Engineer: The target is a Knr4/Smi1-like domain-containing protein, with this sequence: MNYSQVEQFIKENVEDDDFTGRISIEKINEIQESLNVKLPESYKWFLKNYGAGGIYGVDILGHGKVSPRVVTVTENYRNHYGLIDGIVVIEYVDEFSYCLDTNKMEGGECPVILWENQEDYGRTVADNFLYFFMEELEESKENWEEDEDWEDEE

The starting nanobody, numbered sequentially along its chain, is: EVQLQASGGGFVQPGGSLRLSCAASGSNFDAYNIGWFRQAPGKEREFVSAIYAEIKSRSYYADSVKGRFTISRDNSKNTVYLQMNSLRAEDTATYYCAPYFPGFSTIPADYWGQGTQVTVSS

In silico complex, binder last:
């Protein structure tokens, strides 16, 4: 899986307002400083090119149109729900969150974990953000197409 | 952190309408999901509605208010609104707004501000 494959998938499927849009390296540096983390290269690529958002119901936290939601949400989780330093919240999903575990950075990448407001940080769902993001997009597209098939039968 | 103040309550007859406002102060309002909750005397506080901060804002409603209540937000005014139509006696309660954190059943006590009273009576 490489960036060009994900970029092409997005280009072929994106609609207006699916993403907040590119942000500068200065904004990315501000996010890292605010959270006191070094972000993995693939997530920085996402911020640089897309900002925040997704398609087919995927909604990756990043930098909103006005403010850096990834910072605000992560800080609230730290302050109110016991999230440890180094963990960065990148998506809500009903009863849990997907997070970057920057405490396990290797080669400029870190795992994506599932976190359920507990002291268990070992529930790895992907080896890096790029793989996670593409898997999320592909799975959500399949579900979207199944839902359309059911709607057509009405 | 964000500070939230609910307002707009009052007395209304059954079938009537009210619009509640949840005004924010503090920073980064546009990054917060906001929920409305209500508490009738002698009952536990219950969820009414929530609106997410994401690009394509999603809205959720308790079954008891679906089709009658509409939540919306105006980030330029740092305000979330709850339009309540077709009001019923069982909607009588103190209404509160607070940050809403998906996946967590408990809102930290620090976020509960003053509520606004809604009374639906003949």
């Amino acid at each position: 899986m490489n960036y060009s494959q994900v970029e092409q998938f997005i280009k072929e499927n994106v609609e207006d307002d699916d993403f907040t849009g590119r942000i500068s390296i200065e904004k990315i540096n501000e996010i890292q400083e605010s959270l006191n983390v070094k972000l993995p290269e693939s997530y920085k690529w996402f911020l640089k090119n897309y900002g925040a958002g997704g398609i087919y119901g995927v909604d990756i936290l990043g930098h909103g149109k006005v403010s850096p939601r990834v910072v605000t949400v992560t800080e609230n989780y730290r302050n109110h729900y016991g999230l440890i330093d180094g963990i960065v919240v990148i998506e809500y999903v009903d009863e849990f969150s997907y997070c970057l575990d920057t405490n396990k950075m290797e080669g400029g990448e870190c795992p994506v974990i599932l976190w359920e407001n507990q002291e268990d940080y070992g529930r790895t769902v992907a080896d890096n953000f790029l793989y996670f993001f593409m898997e999320e997009l592909e799975e959500s597209k399949e579900n979207w197409e199944e839902d359309e098939d059911w709607e057509d039968e009405e | 952190e964000v500070q939230l103040q609910a307002s707009g309550g009052g007395f209304v007859q059954p079938g009537g309408s009210l619009r509640l406002s949840c005004a924010a102060s503090g920073s980064n309002f546009d990054a917060y999901n906001i929920g409305w909750f209500r508490q009738a005397p002698g009952k536990e506080r219950e969820f009414v509605s929530a609106i997410y901060a994401e690009i394509k804002s999603r809205s959720y409603y308790a079954d008891s208010v679906k089709g009658r209540f509409t939540i919306s937000r105006d980030n330029s005014k740092n305000t979330v609104y709850l339009q309540m139509n077709s009001l019923r006696a069982e909607d009588t309660a103190t209404y509160y707004c607070a940050p809403y954190f998906p996946g967590f059943s408990t809102i930290p006590a620090d976020y509960w501000g003053q509520g606004t009273q809604v009374t639906v009576s003949s």

Analyst: All structures and binding effects discussed here are computed predictions, not measurements.

Engineer: What happens when the nanobody takes p.Ala31Asp, p.Pro108Phe and p.Tyr111Ser?

Analyst: The variant is predicted to diminish binding sharply. Originally, Ala31 in CDR1 rests against target Arg69 and Thr72. In CDR3, Pro108 and Tyr111 lie against target His80, and Tyr111 hydrogen-bonds to it and to Asn76. Serine may be too short to do that, but with no reliable placement for the variant, the cause stays open.

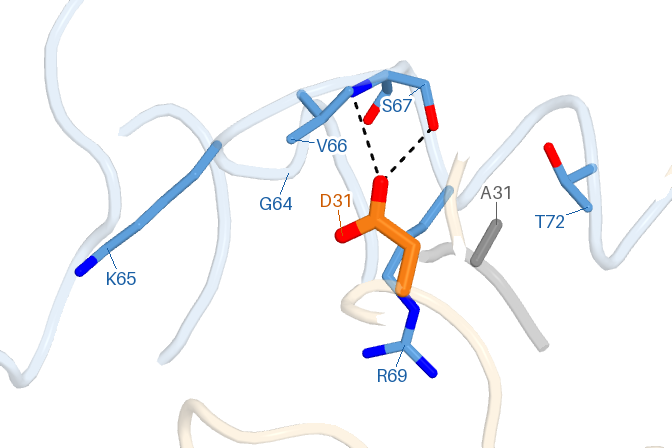
Binder edit p.Ala31Asp near target Ser67, Arg69 and Thr72, with the old side chain gray, the new one orange and target residues blue. The close-ups each come from a single predicted structure, whose polar contacts are dashed; a bond that most other predictions lack is treated as absent in the text.

Engineer: And p.Asp30Gly, p.Asn33Val and p.Phe101Leu?

Analyst: These are predicted to diminish binding greatly, leaving no dependable model of the complex. In the starting design, Asp30 hydrogen-bonds to target Ser67, Asn33 grazes target Tyr92, and Phe101 leans on target Asn76 and Tyr81. Losing a polar anchor, an aromatic ring or both could matter.

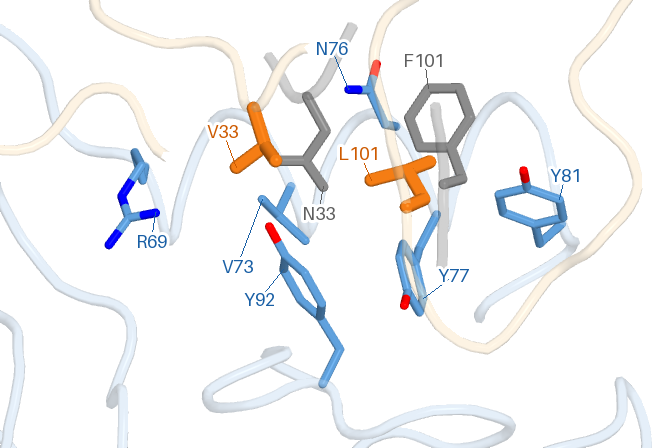
Binder edits p.Phe101Leu and p.Asn33Val near target Arg69, Asn76, Tyr81 and Tyr92.

Engineer: What about p.Phe101Trp, p.Phe104Leu and p.Asp110Glu, all in CDR3?

Analyst: Together they are predicted to boost binding, and become the best design so far. Trp101 keeps target Asn76 and trades Tyr81 for Val73, Tyr77 and Tyr92, a largely nonpolar patch that plausibly suits its broader ring. Leu104 retains target Tyr77, Tyr81 and Asn117 but gives up Trp115. The longer Glu110 hydrogen-bonds to target His80, where aspartate had no lasting contact. Any of them could contribute.

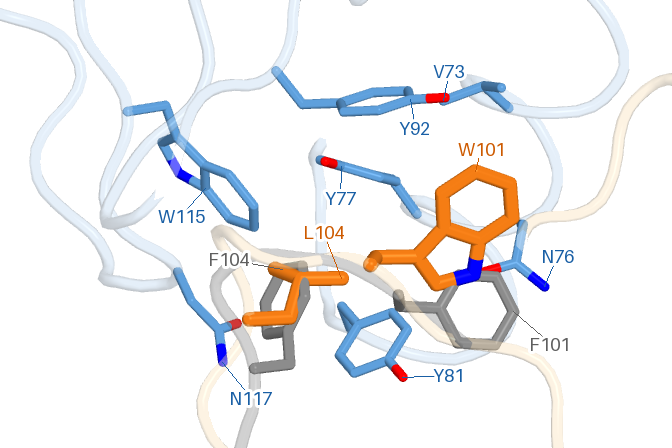
Binder edits p.Phe104Leu and p.Phe101Trp among target Val73, Asn76, Tyr77, Tyr81 and Tyr92.

Engineer: On that design, what do p.Asn28Gln, p.Ile55Trp and p.Tyr111Thr do?

Analyst: They are predicted to diminish binding severely, and the variant's position is uncertain. The edits replace Asn28, which hydrogen-bonds to target Thr72, Tyr111 with its bonds to target Asn76 and His80, and Ile55, which sits in CDR2 against target Phe19 and Thr20. Tryptophan might crowd that target loop.

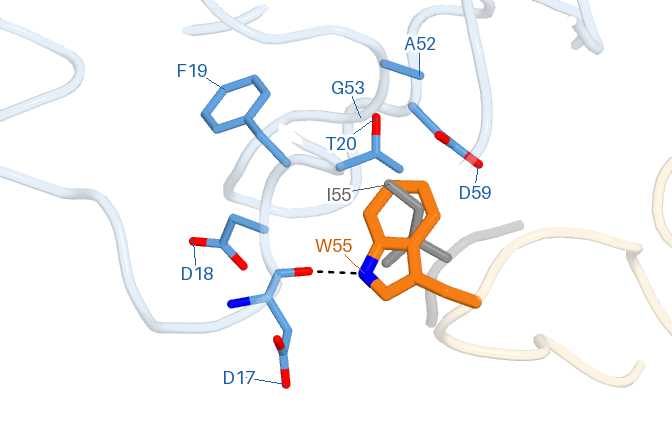
Binder edit p.Ile55Trp beside target Asp17, Asp18, Phe19 and Thr20.

Engineer: How about p.Asp30Ile, p.Ile55Tyr and p.Leu104Met?

Analyst: This set is predicted to diminish binding heavily, with no trustworthy arrangement to inspect. Isoleucine cannot supply Asp30's side-chain bond to target Ser67, and another large ring replaces Ile55 beside target Phe19. Methionine keeps position 104 hydrophobic, though it is more flexible than the leucine resting on the target's tyrosines.

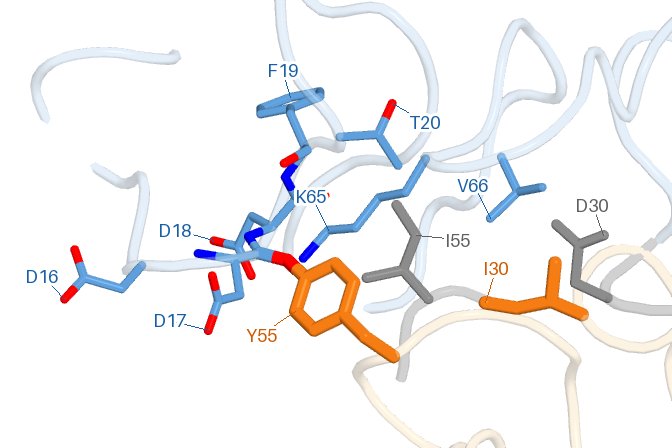
Binder edits p.Ile55Tyr and p.Asp30Ile near target Phe19, Thr20, Lys65 and Val66.

Engineer: What follows from p.Ala53Val, p.Trp101Ser and p.Gly103Arg?

Analyst: The combination is predicted to diminish binding greatly. Beforehand, the backbone of Ala53 in CDR2 bonds to target Arg69, and Gly103 pairs backbone to backbone with target Val93. Arginine may not fit so near that strand, and serine removes Trp101's broad packing surface. Both explanations are inferences, since the variant has no convincing placement.

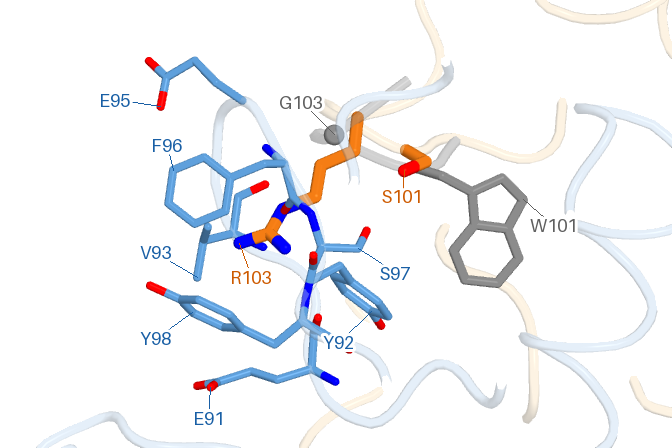
Binder edits p.Gly103Arg and p.Trp101Ser, laid onto the earlier design's pose, near target Tyr92, Val93, Glu95 and Ser97.

Engineer: And p.Ile55Gly, p.Trp101Phe and p.Leu104Val?

Analyst: They are predicted to diminish binding, so the best design so far stands. Gly55 loses hold of target Phe19 and Thr20. Phe101 keeps target Asn76 and Tyr77 but misses Val73 and Tyr92, and Gly103's backbone bond to target Val93 disappears. Val104 touches the same residues as leucine, which suggests the cost lies in the reduced packing at 55 or 101.

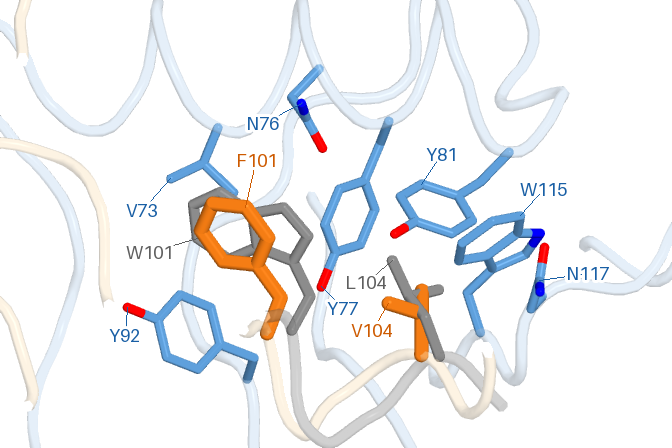
Binder edits p.Trp101Phe and p.Leu104Val among target Val73, Asn76, Tyr77, Tyr81 and Tyr92.

Engineer: How do p.Ala31Pro, p.Trp101Gln and p.Tyr111Ile fare?

Analyst: The variant is predicted to diminish binding sharply, and its contacts cannot be read reliably. Proline could distort CDR1 where Ala31 meets target Arg69 and Thr72. Glutamine offers a polar amide where Trp101 covered target Val73, Tyr77 and Tyr92, and isoleucine lacks Tyr111's hydroxyl. Their effects cannot be separated.

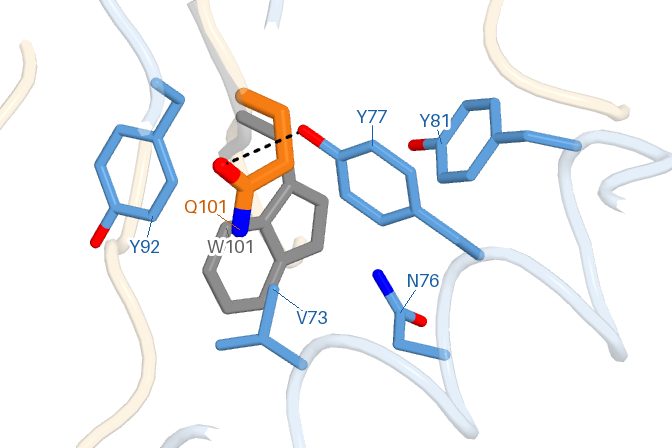
Binder edit p.Trp101Gln near target Val73, Asn76, Tyr77 and Tyr92.

Engineer: What about p.Leu104Val with p.Tyr111Leu?

Analyst: This pair is predicted to boost binding and is carried forward. Val104 preserves the contacts with target Tyr77, Tyr81 and Asn117. Leu111 gives up tyrosine's hydrogen bonds to target Asn76 and His80 and nestles against the rings of His80 and Tyr81, so those bonds appear dispensable. Elsewhere, binder Glu1 gains a bond to target Asn79 and binder Tyr32 to Asn76, while Asn28 and Gly103 lose their bonds to target Thr72 and Val93.

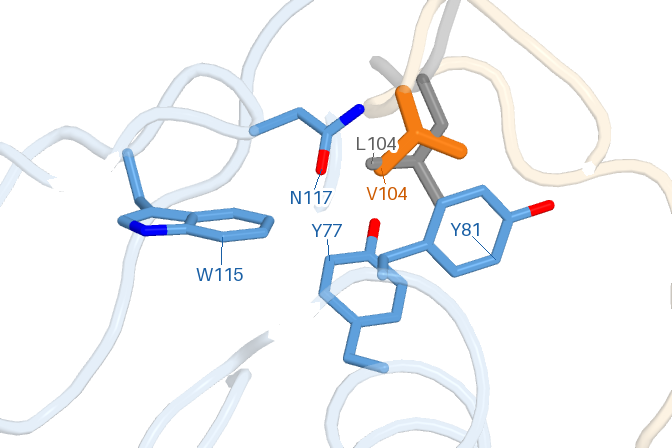
Binder edit p.Leu104Val beside target Tyr77, Tyr81, Trp115 and Asn117.

Engineer: From there, what do p.Asn33Asp, p.Pro102Met and p.Ser105Lys do?

Analyst: They are predicted to boost binding, making this the best design so far. Asp33 keeps asparagine's hydrogen bond to target Tyr92, and its negative charge adds a salt bridge with Arg69. Met102 retains proline's packing on target Tyr92 and backbone bond to Glu95, though it leaves Asp94. Lys105 reaches target Glu95, where serine had no steady partner, and Trp101 gains a bond to target Asn76. Better charge matching is a plausible reason, but no edit is isolated.

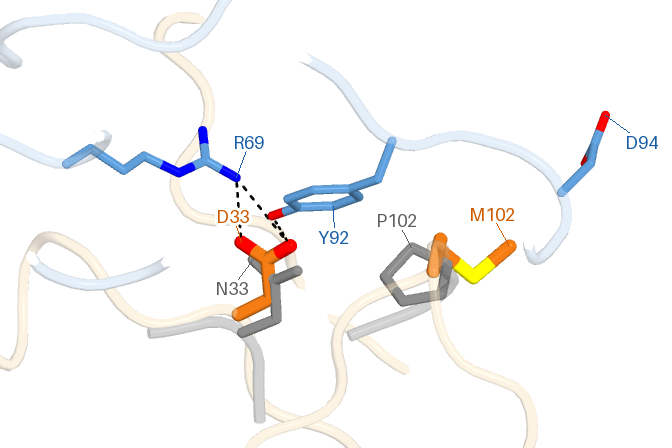
Binder edits p.Pro102Met and p.Asn33Asp near target Arg69, Tyr92 and Asp94.

Engineer: Building on that, what about p.Gly103Ala and p.Leu111Arg?

Analyst: These are predicted to diminish binding greatly. Gly103's backbone had bonded to target Ser97, whereas Ala103 bonds to Asp94 and presses on Tyr92 and Glu95. Meanwhile, Met102 and Lys105 lose their links to target Glu95, and Trp101 its bond to Asn76. Arg111 bonds to Asn76 but abandons Tyr81. Even a methyl group at 103 may displace the loop, though the arginine could also be responsible.

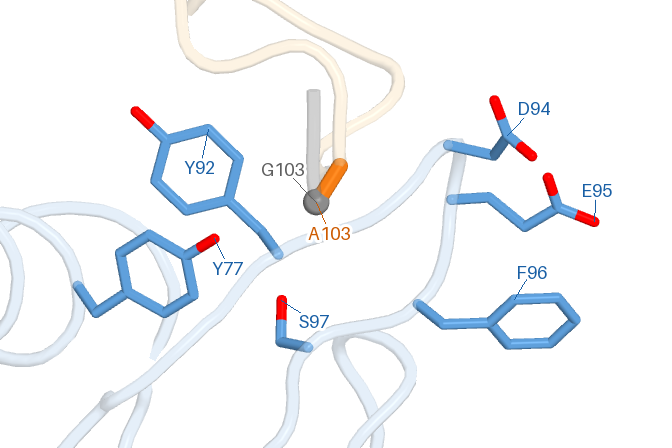
Binder edit p.Gly103Ala near target Tyr92, Asp94, Glu95 and Ser97.

Engineer: And p.Asp33Glu, p.Arg58Lys and p.Val104Asn?

Analyst: That variant is predicted to diminish binding steeply. Glu33 preserves the bonds to target Arg69 and Tyr92, and Lys58 in CDR2 only skims target Gly57, as arginine did. Asn104, however, leaves target Tyr77 and Tyr81 and just brushes Asp94, while Met102's backbone bond to target Glu95 goes. The likeliest reading is that a polar amide is a poor substitute for valine against those rings.

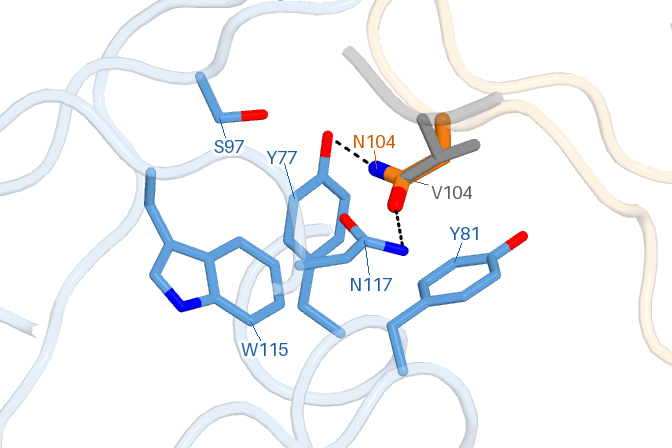
Binder edit p.Val104Asn near target Tyr77, Tyr81, Trp115 and Asn117.

Engineer: What happens with p.Asp30Ser and p.Ala31Gln?

Analyst: The pair is predicted to diminish binding by a wide margin. Ser30 hardly reaches target Ser67, losing aspartate's hydrogen bond there and its contact with Val66. Gln31 makes new bonds to target Ser67 and Thr72, yet farther away Met102 loses its bond to target Glu95 and Leu111 slips off Tyr81. The local gains may come at the price of shifting the whole nanobody.

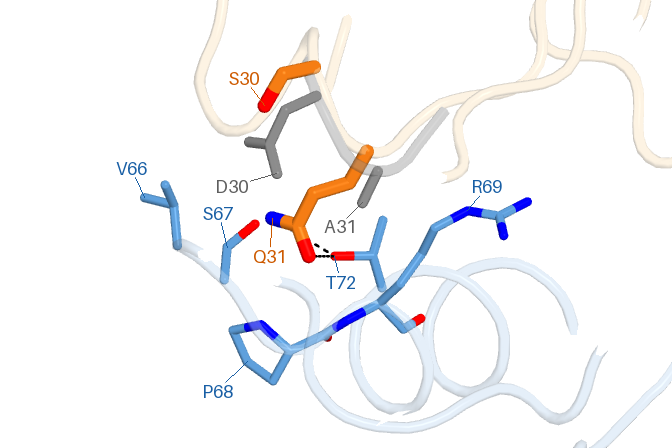
Binder edits p.Ala31Gln and p.Asp30Ser beside target Val66, Ser67, Arg69 and Thr72.

Engineer: How about p.Ala31Phe with p.Met102Asn?

Analyst: They too are predicted to diminish binding greatly, with no credible bound arrangement. Phenylalanine may be too bulky for Ala31's place against target Arg69 and Thr72. Asparagine offers less nonpolar surface to target Tyr92 than either methionine or proline.

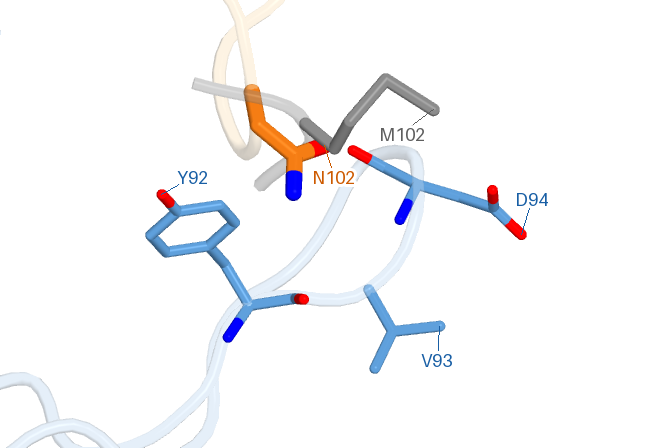
Binder edit p.Met102Asn near target Tyr92, Val93 and Asp94.

Engineer: What do p.Lys56Tyr and p.Gly103Tyr bring?

Analyst: The variant is predicted to diminish binding severely and cannot be placed with confidence. Lys56 in CDR2 lies along target Asp17 and Asp18 and forms a salt bridge with Asp18, which neutral tyrosine cannot do. The other tyrosine adds a ring where Gly103's backbone approaches target Ser97.

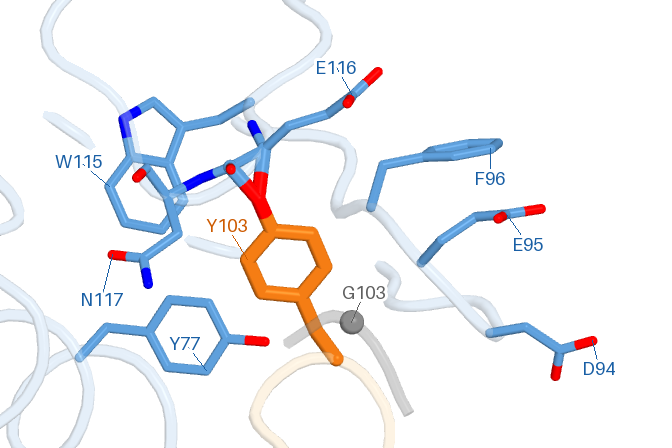
Binder edit p.Gly103Tyr near target Tyr77, Asp94, Glu95 and Trp115.

Engineer: And p.Tyr32Phe, p.Gly103Leu and p.Lys105Tyr?

Analyst: Together these are predicted to diminish binding sharply, leaving the new contacts unknown. Phenylalanine keeps the ring that Tyr32 sets against target Thr72, so it looks the mildest change. Leucine could crowd Gly103's site by target Ser97, and replacing Lys105 removes a positive charge beside target Glu95.

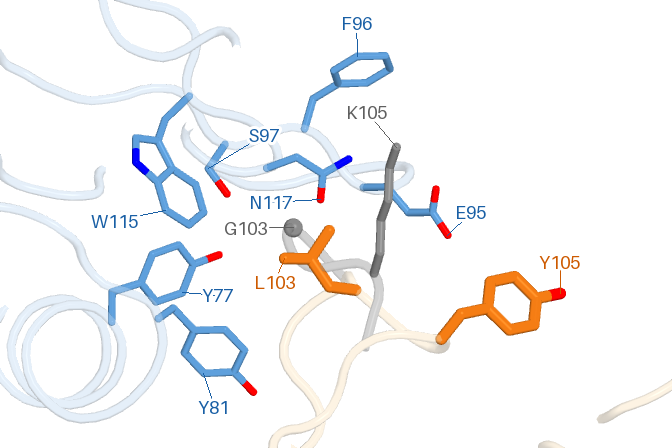
Binder edits p.Gly103Leu and p.Lys105Tyr, laid onto the earlier design's pose, near target Tyr77, Glu95, Phe96 and Ser97.

Engineer: What about p.Tyr32Lys, p.Met102Tyr and p.Gly103Leu?

Analyst: This combination is predicted to diminish binding heavily, again without a dependable structure. It replaces Tyr32's ring at target Thr72 with a charged chain, and adds bulk where Met102 and Gly103 bond to target Glu95 and Ser97. Every variant replacing Gly103 fares poorly, which suggests little room there, though each carries other edits.

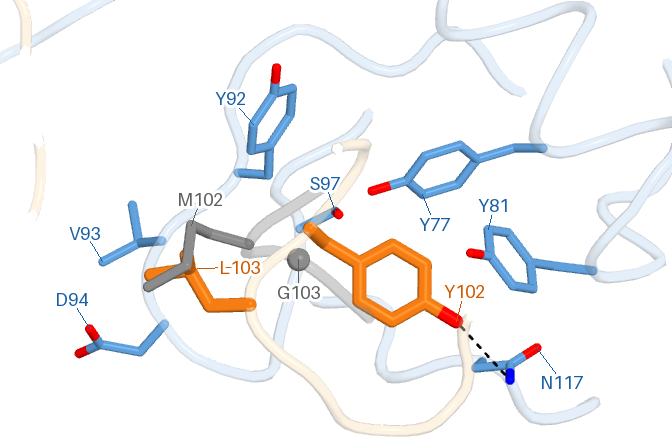
Binder edits p.Met102Tyr and p.Gly103Leu near target Tyr77, Tyr92, Asp94 and Ser97.

Engineer: Which design is best overall?

Analyst: The one carrying p.Asn33Asp, p.Phe101Trp, p.Pro102Met, p.Phe104Val, p.Ser105Lys, p.Asp110Glu and p.Tyr111Leu. These are predicted to boost binding greatly over the start, with a confidently modelled interface.

Its sequence is: EVQLQASGGGFVQPGGSLRLSCAASGSNFDAYDIGWFRQAPGKEREFVSAIYAEIKSRSYYADSVKGRFTISRDNSKNTVYLQMNSLRAEDTATYYCAPYWMGVKTIPAELWGQGTQVTVSS

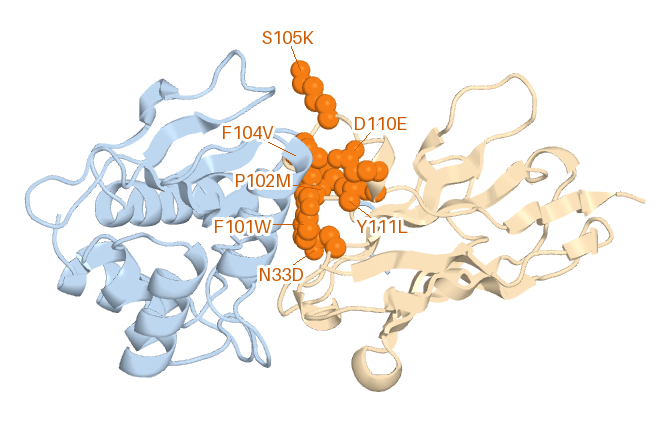
The whole final complex, with the target pale blue, the binder pale orange and side chains that differ from the start as orange spheres.

Engineer: So what does this target want from a binder?

Analyst: The predictions favor nonpolar CDR3 side chains against the target's helical face and neighbouring Tyr92. That means a broad tryptophan at 101 across target Val73, Asn76, Tyr77, Tyr81 and Tyr92, a compact hydrophobe such as valine at 104, and leucine at 111 against target His80 and Tyr81. Met102 and Gly103 supply backbone bonds to target Glu95 and Ser97.

Around that core, they favor matched polar partners: binder Asp33 with target Arg69, Asp30 with Ser67, Lys56 with Asp18, Lys105 beside Glu95, and Glu110 with His80. Binder Ala31 stays small, and Ile55 covers target Phe19 and Thr20.

Because edits come in groups, the cautions are inferences. The predictions disfavor any side chain at 103, anything larger than alanine at 31, losing Asp30, glycine or large rings at 55, and smaller or polar replacements for Trp101. They also argue against a polar residue at 104, and against new hydrogen bonds that cost existing CDR3 contacts.